The target is an SCP domain-containing protein from Sphaerotilaceae.

Target sequence: MKSIEPTTRPAIRLRPAMIRICNKHLSLPAIATALLAALLTGCGGGGADENVAATSPASPGSTVAPAQTASVIVASERCGIDSYQEAMLAEINRRRASAQTCGSRGSFPATTALTWNSQLLAAAAGHAKDMVAKNFFSHTGSSGSSVADRVSAAGYAWSTVAENIAAGQPSITRVVDAWMSSDGHCANLMNATVRDVAVACVVNTANQSNYWVMNLAKTR

Starting minibinder sequence: MKELEITIEDLKKVISELKNEDVSKKKLEVEKEEDDENVYLKVKMENDDGEIDEDPNFFFEIDKETGEIKKWFLLSSKLIGEDDL

Co-folded model of the target and the binder:
Amino acid sequence: MKSIEPTTRPAIRLRPAMIRICNKHLSLPAIATALLAALLTGCGGGGADENVAATSPASPGSTVAPAQTASVIVASERCGIDSYQEAMLAEINRRRASAQTCGSRGSFPATTALTWNSQLLAAAAGHAKDMVAKNFFSHTGSSGSSVADRVSAAGYAWSTVAENIAAGQPSITRVVDAWMSSDGHCANLMNATVRDVAVACVVNTANQSNYWVMNLAKTR
Amino acid sequence: MKELEITIEDLKKVISELKNEDVSKKKLEVEKEEDDENVYLKVKMENDDGEIDEDPNFFFEIDKETGEIKKWFLLSSKLIGEDDL
């Protein structure tokens, strides 16, 4: 294993060390076969794990009905976090209930509480699963879909849609803090036009990290 | 003690792995902070429009002694209005 040869750039010079890219010590694949193997297998056996909650028992026909629906967000779509929907929505709406400064995007006044939406959840969960299954991080799905495409395919007729994604944050509080500390994510979360929200969280066992997708939208 | 050196090219290799996407031709801007144990990098990457994102996309906590990435976080946002489709 070797240090990667440095190329000078204005901000950073870090000198010879092994660099690994696993959230528990990831390795760069370009250096040596052993490091590549550690990257592909050292983080949990390369996602050959089918144990993400077997078939989801979730009800297929969940609608916007009262909160008493039996549809519990399946564990694999909430990273196993208990009381997930209530805790996530409360945290989002707590932030929206106070004025916020989103850095270069300026100040946002307190705004309306959002409503959890099952169609947005389906879109968010599908994308989080896609990113984990195909081991990538992008707003563009592995089949080329945009957030708008995914939300439309879930049956939500949007006039505005926004997406915040994240990977690596271990909890609801940490991911919402991360989004609020970033200008564009903060602006999306504080957007006064959107009415509906859902957030999905899927564990990537290959790198032992949570992948988060927040969809925010307003209907036509 | 030897100074830990990570280049923009190093970061692009790491980011390409994390995204499963070749970002070798993308521009990066990097902010560095450090304490006694770690180097902390905040990385902005060129978006599809060729502009550096206003928000950092990648965060790395790197052990100063070993050069090991101890933690990483990824962030990205997108807003689409009416008539986008």

All structures and binding outcomes here are computer predictions, not measurements.

## Aspartate at 75

What happens when the binder takes the replacements E3D, L41N and L75D? E3 and L41 have no lasting target contact, while L75, in strand 4, rests against the target's A166, A178 and H185.

Predicted binding is sharply reduced from the baseline, the best design so far. D75 loses A178 and the binder shifts. Burying a charge in a largely nonpolar site is probably costly, though the other replacements may contribute.

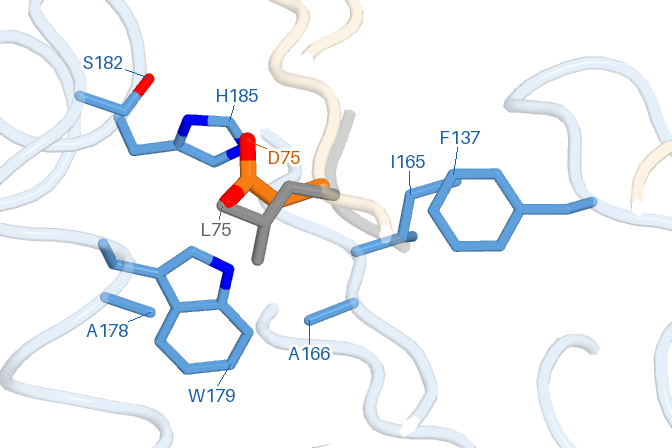
L75D near target A166, A178 and H185, with the old side chain gray, the new one orange and target residues blue. Only one of the repeated predictions is pictured each time, with dashes for its possible hydrogen bonds; the text counts only contacts that most of the models share.

## Phenylalanine at 20

How does a candidate with D10E, N20F and I80V fare? D10 makes no steady contact. Loop residue N20 hydrogen-bonds to the target's K134 backbone and touches F136, while I80 lies against target W158 and V161.

It underperforms badly in silico. F20 moves to target A167, S209 and Y211, and the smaller V80 keeps only its backbone bond to V161. Either lost anchor could be responsible.

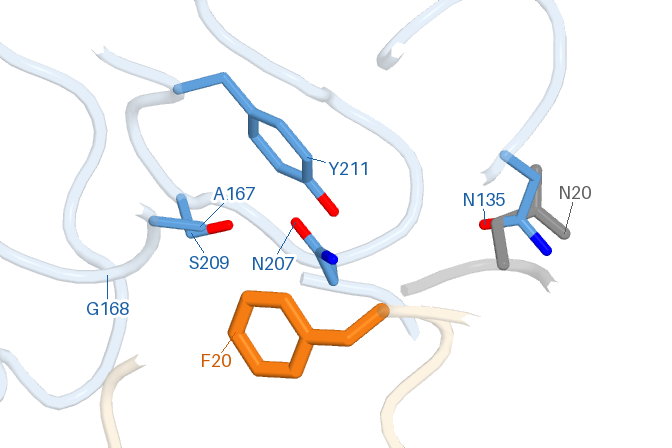
N20F near target A167, S209 and Y211, with the old binder laid onto the new pose.

## Glutamine at 7, glutamate at 20

What do T7Q, V14L and N20E do? Of the original residues, only N20 holds the target, at K134 and F136.

The set is predicted to be strongly deleterious. Q7 and L14 find no partner, and E20 merely grazes target N135. Losing the asparagine's hydrogen bond, whose donor group glutamate lacks, is a plausible cause.

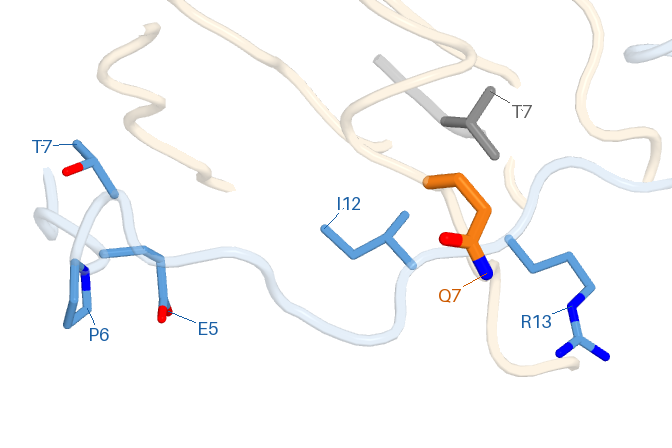
T7Q near target I12 and R13.

## Arginines at 5 and 18

How do E5R, D10N and L18R affect the binder? Loop residue E5 brushes the target's R13 and L14. In helix 1, D10 is free and L18 lightly touches target N135, F136 and F137.

Predicted binding is reduced. The binder adopts a different pose, with R5 and N10 out of contact and R18 only skimming the target. These sparse contacts do not explain the result.

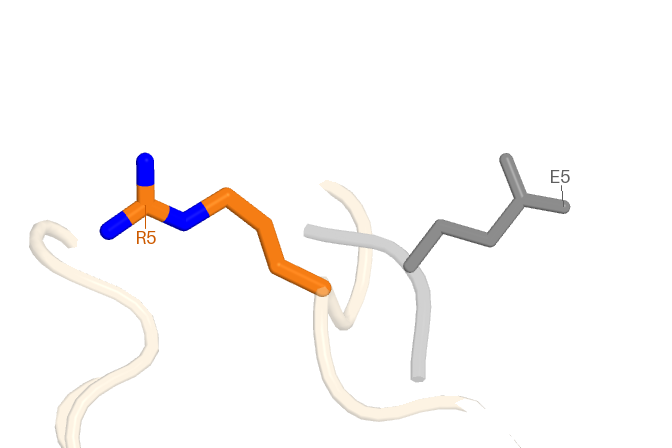
E5R, with the old binder laid onto the new pose and no target residue close enough to draw.

## The aromatic pair in strand 4

What follows from K19L, W72Y and F73S? K19 hydrogen-bonds to the target's F137 backbone. W72 covers target A167, N207 and S209, and F73 covers G168 and Q169.

This candidate underperforms by a wide margin in silico. L19 touches F137 without the bond, while Y72 gains hydrogen bonds to target N207 and S209, and S73 to Q169. These apparently cannot repay the lost aromatic surface and lysine bond.

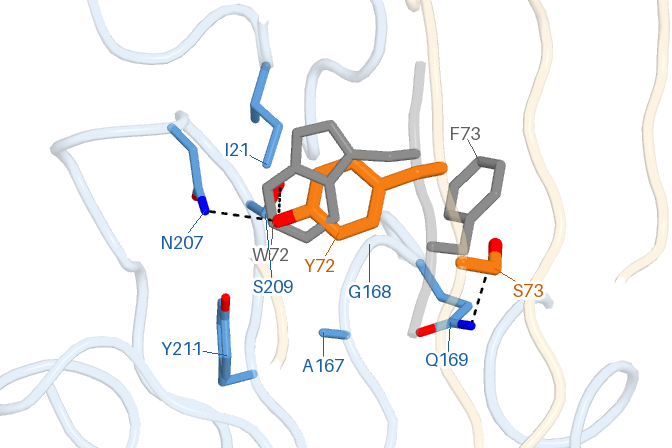
W72Y and F73S near target A167, Q169, N207 and S209.

## Lysine at 17, glutamine at 78

What is the effect of E17K and K78Q? E17, in helix 1, has no steady partner. K78 lies against the target's H139 and bonds through its backbone to E163 and N188.

The pair is predicted to be beneficial, and both enter the baseline. Q78 keeps all those contacts, K17 reaches target I21, and binder I62 meets target L14. Added nonpolar contact with the target's N-terminal stretch may help, though neither replacement is tested alone.

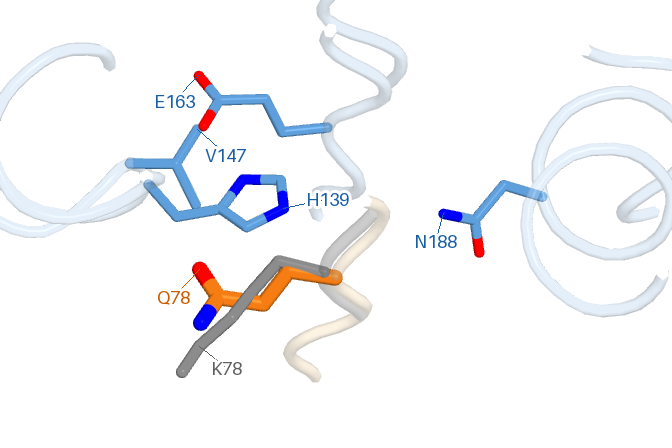
K78Q near target H139, E163 and N188.

## Methionine at 82

What comes of L4I, V14N and E82M? Binder L4 and V14 only graze the target's N-terminal stretch. Loop residue E82 pairs backbones with target S159 and forms a salt bridge with R220.

Predicted binding is reduced. M82 retains S159 and adds target W158, but cannot form the salt bridge, a likely cost. Positions 4 and 14 also lose their light contacts.

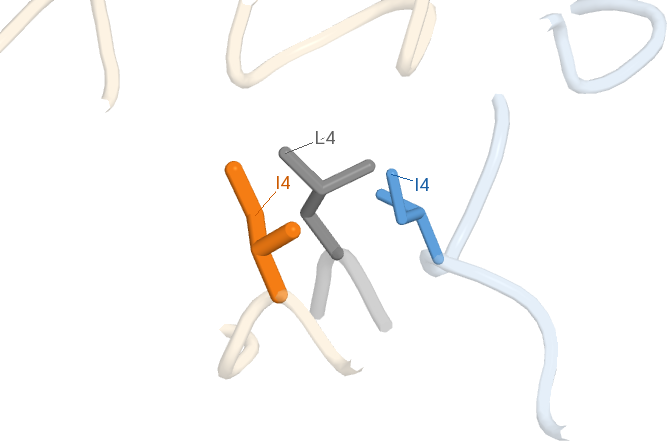
Binder L4I near the target's own I4, with the old binder laid onto the new pose.

## Tryptophan at 68, valine at 79

Do E68W and L79V suit strand 4? E68 forms salt bridges with the target's R20 and K24, and L79 rests on target A162.

Together they are predicted to be deleterious. W68 and V79 barely reach the target, and binder D55 lets go of target S182. Trading charge pairs and a firm contact for glancing ones probably hurts.

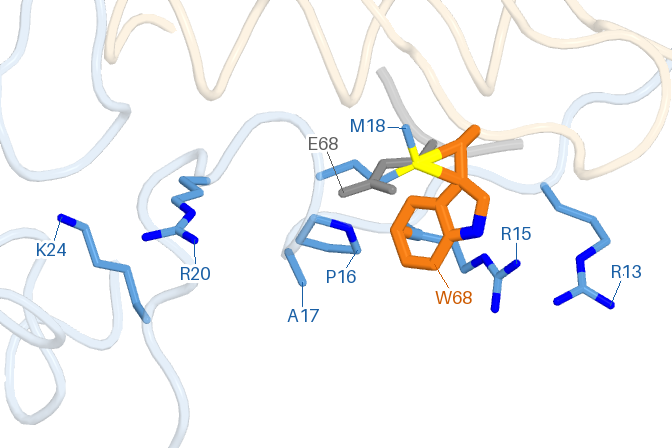
E68W near target R13, M18, R20 and K24.

## Positions 10, 75 and 77

How does the baseline respond to D10N, L75F and S77T? D10 now hydrogen-bonds to the target's L14 backbone. L75 occupies the target's A166, A178 and H185 site, and the S77 backbone bonds to H139 and H185.

Predicted binding is greatly reduced, although T77 adds hydrogen bonds to target E163, N164 and N188. N10 loses its bond and F75 retains only A178, suggesting that the ring fits poorly.

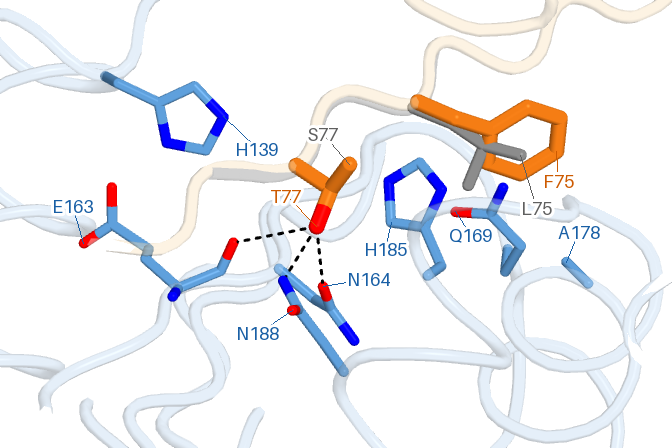
S77T and L75F near target E163, N164, A178, H185 and N188.

## Aspartate at 76, tyrosine at 79

What about T7S, S76D and L79Y? Binder T7 pairs backbones with target I12 and touches R13. S76 sits among target F137, H139 and I165, bonding to H139, I165 and H185, while L79 touches A162.

The candidate outperforms the baseline in silico, so all three carry forward. D76 keeps the backbone bonds but loses the side-chain bond to H139, Y79 moves to target T160, and S7 loosens. Binder E68 gains target M18, but the contacts offer no clear explanation.

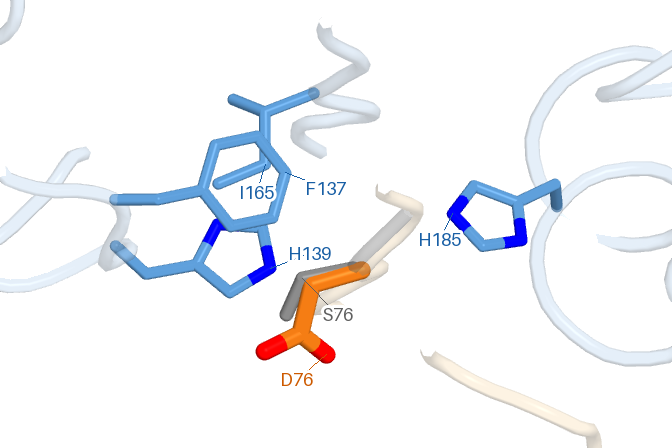
S76D near target F137, H139, I165 and H185.

## Positions 7, 18 and 20

Where do S7D, L18H and N20F lead? S7 brushes target R13, L18 brushes N135 through F137, and N20 holds K134 and F136.

The combination is predicted to be highly deleterious. D7 reaches target M18, H18 drifts toward N207 and Y211, and F20 settles on N135. Every N20 replacement tried loses the K134 bond, which suggests it matters, although none is isolated.

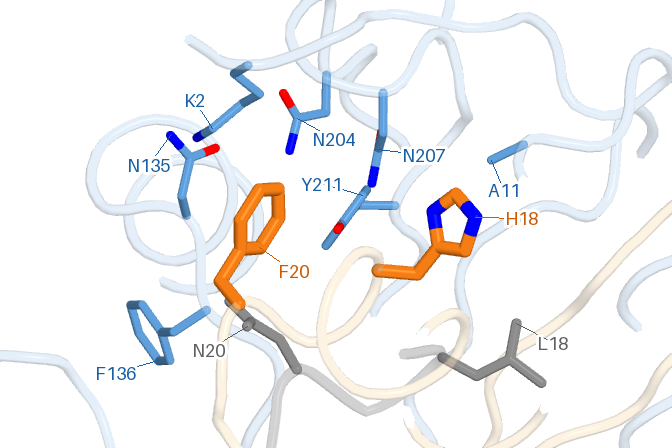
N20F and L18H near target N135, F136, N207 and Y211.

## Arginine at 71, isoleucine at 75

What do K71R and L75I change? K71 grazes the target's N23, and L75 contacts target A166, A178 and H185.

The pair is predicted to be neutral and is not adopted. R71 reaches target K24 and H25, while I75 keeps A166 and H185 but loses A178. A nonpolar side chain of leucine's size seems tolerable, unless R71 masks a cost.

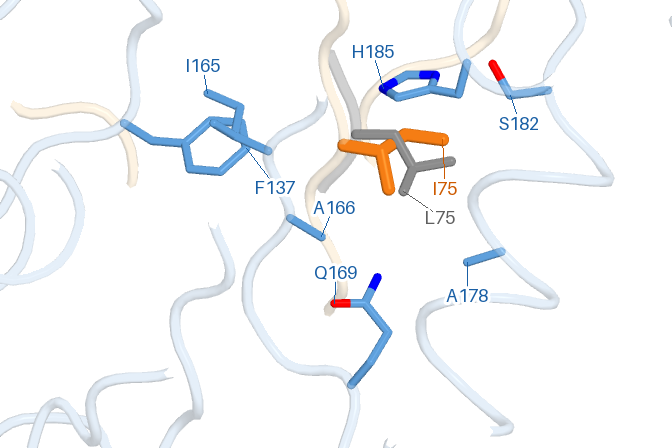
L75I near target A166, A178 and H185.

## Three lysines

What happens with K13D, K19Y and K71E? Binder K13 leans on target P16, K19 bonds to the F137 backbone, and K71 brushes N23.

Predicted binding is severely reduced. D13 and E71 lose contact, and Y19 touches F137 without bonding, as L19 did. That bond may be important, and new negative charges may sit poorly beside the target's N-terminal stretch despite its basic residues.

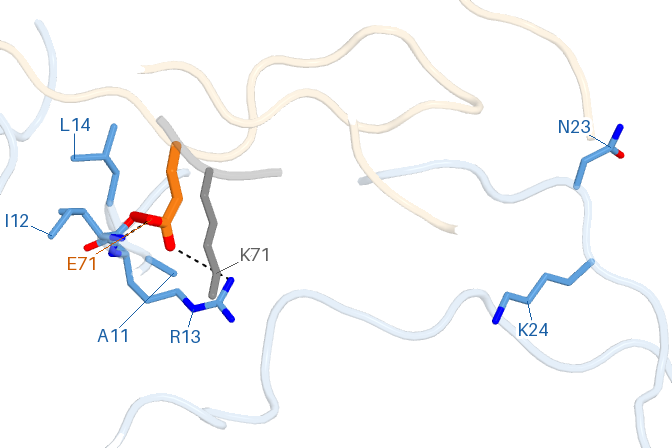
K71E near target R13, N23 and K24.

## Glycine at 55, histidine at 74

How do D55G and L74H fare? Loop residue D55 hydrogen-bonds to target S182 and the backbones of D183 and G184, despite sharing D183's charge. L74 lies against target F137 and A167, pairing backbones with A167.

They underperform markedly in silico. G55 makes no contact, while H74 keeps leucine's partners. The lost bonds are a likely cause, though a polar ring may also suit this nonpolar spot poorly.

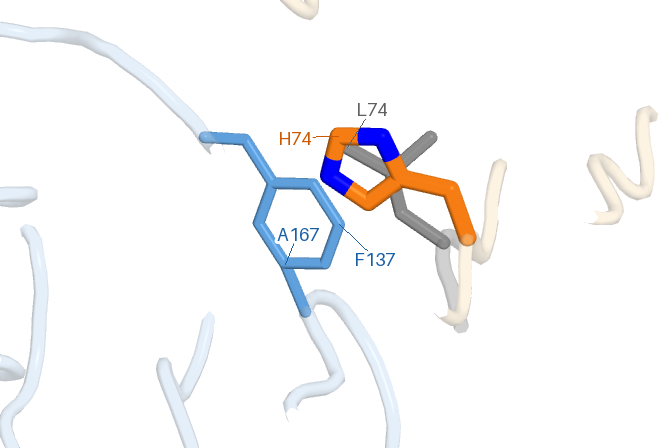
L74H near target F137 and A167, with the old binder laid onto the new pose.

## Asparagine at 10, proline at 68

What results from D10N and E68P? In this baseline, D10 forms a salt bridge with target R13 and touches L14 and P16, while E68 rests on target M18.

The predicted effect is strongly deleterious. Both positions lose contact, and binder L4 and E5 give up contacts with target I12 and L14. Removing the charge pair and putting proline in a strand may together loosen this region.

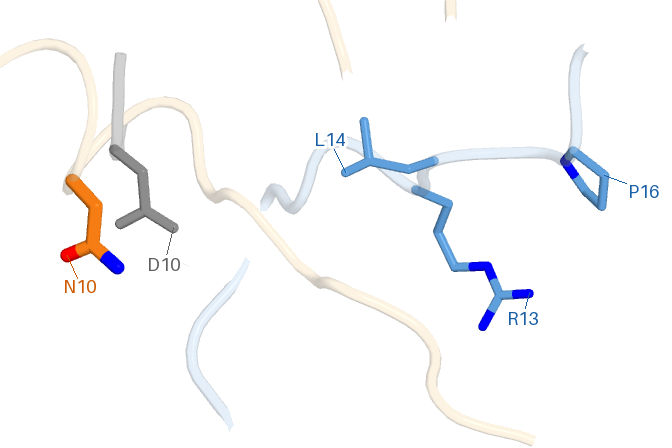
D10N near target R13, L14 and P16.

## Isoleucine at 74, histidine at 77

What do K2E, L74I and S77H bring? Binder K2 touches target I12, L74 contacts F137 and A167, and the S77 backbone bonds to H139 and H185.

Predicted binding is essentially unchanged, and the baseline stays. I74 keeps leucine's contacts, and H77 preserves its backbone bonds while reaching target R105. E2 loses I12, and binder D76 loses a bond to H139, so gains and losses may cancel.

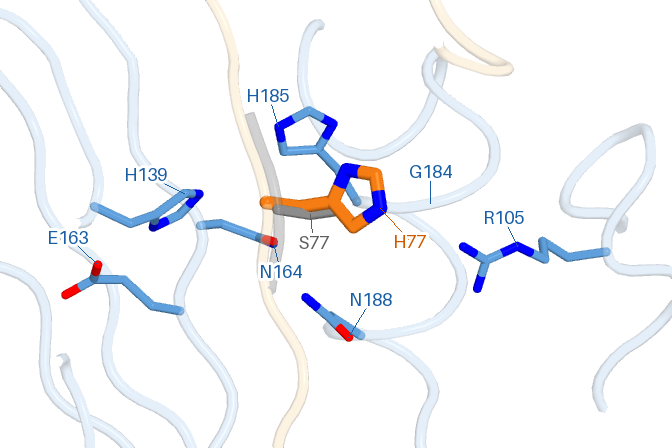
S77H near target R105, H139, G184 and H185.

## Valine at 67, phenylalanine at 76

How does strand 4 take G67V and D76F? G67 skims target I12 and L14, while D76 nestles among target F137, H139 and I165.

Predicted binding is heavily reduced. F76 keeps the same partners and backbone bonds, V67 meets target A11, and the binder shifts. The contacts leave the drop unexplained, though added bulk at either position could strain the fit.

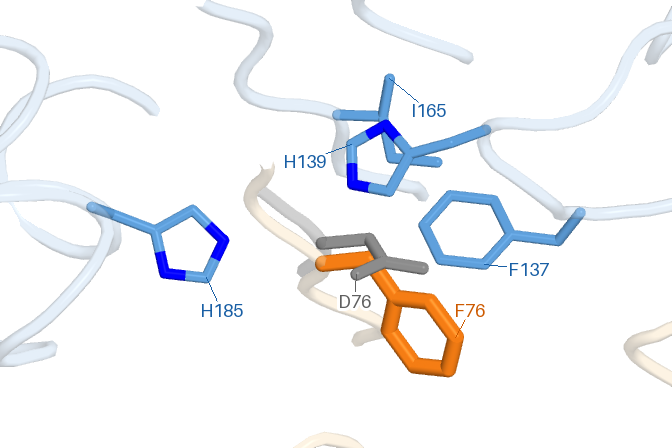
D76F near target F137, H139, I165 and H185.

## Asparagine at 2, phenylalanine at 75

What is the result of K2N and L75F? K2 touches the target's I12, and L75 sits against target A166, A178 and H185.

The candidate underperforms in silico. N2 loses contact, while F75 keeps leucine's partners and adds target Q169. Since the I12 contact also vanished in a neutral candidate, the bulky ring is the likelier cause.

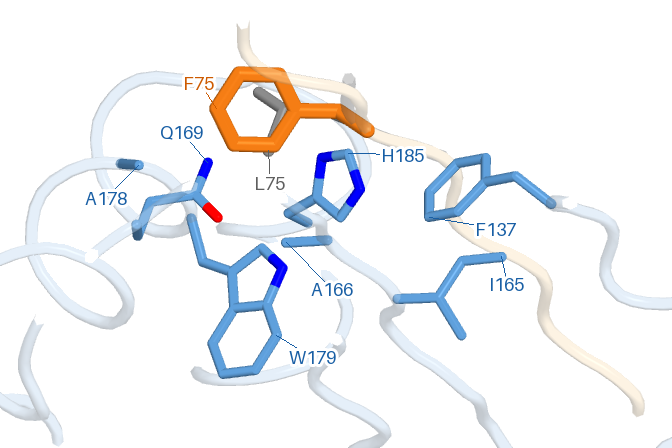
L75F near target A166, Q169, A178 and H185.

## What the target asks of a binder

The best design carries T7S, E17K, S76D, K78Q and L79Y. Its interface is confidently modelled, and its predicted binding is much improved over the start.

Final sequence: MKELEISIEDLKKVISKLKNEDVSKKKLEVEKEEDDENVYLKVKMENDDGEIDEDPNFFFEIDKETGEIKKWFLLDSQYIGEDDL

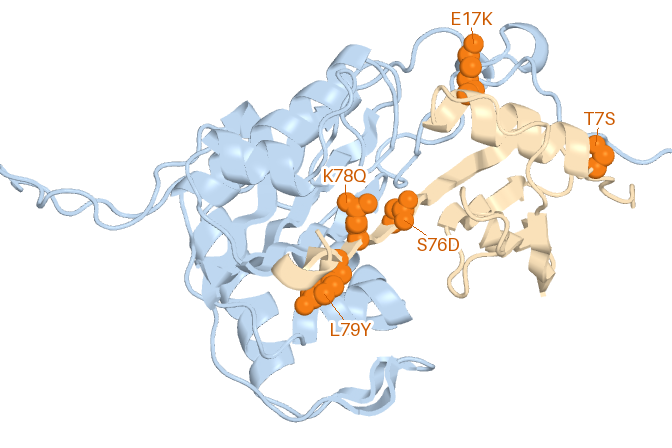
The final complex, with the target pale blue, the binder pale orange and side chains that differ from the start as orange spheres.

The predictions favor a binder strand that pairs backbones with target A167, I165, E163 and V161, continuing to S159. Along it, they favor large aromatics at binder positions 72 and 73, leucine or isoleucine at 74 and 75, a small polar residue at 76, and isoleucine at 80 against target W158. The best design has Q78 and Y79, while position 77 appears to tolerate serine or histidine.

Around that strand, the favored binder residues are hydrogen-bonding K19, N20 and D55, with acidic D10 and E82 facing target R13 and R220. Because replacements came in groups, individual preferences remain inferences. The predictions argue against charge or a ring at 75, bulk at 67 or 76, proline at 68, and giving up those polar anchors for nonpolar contact.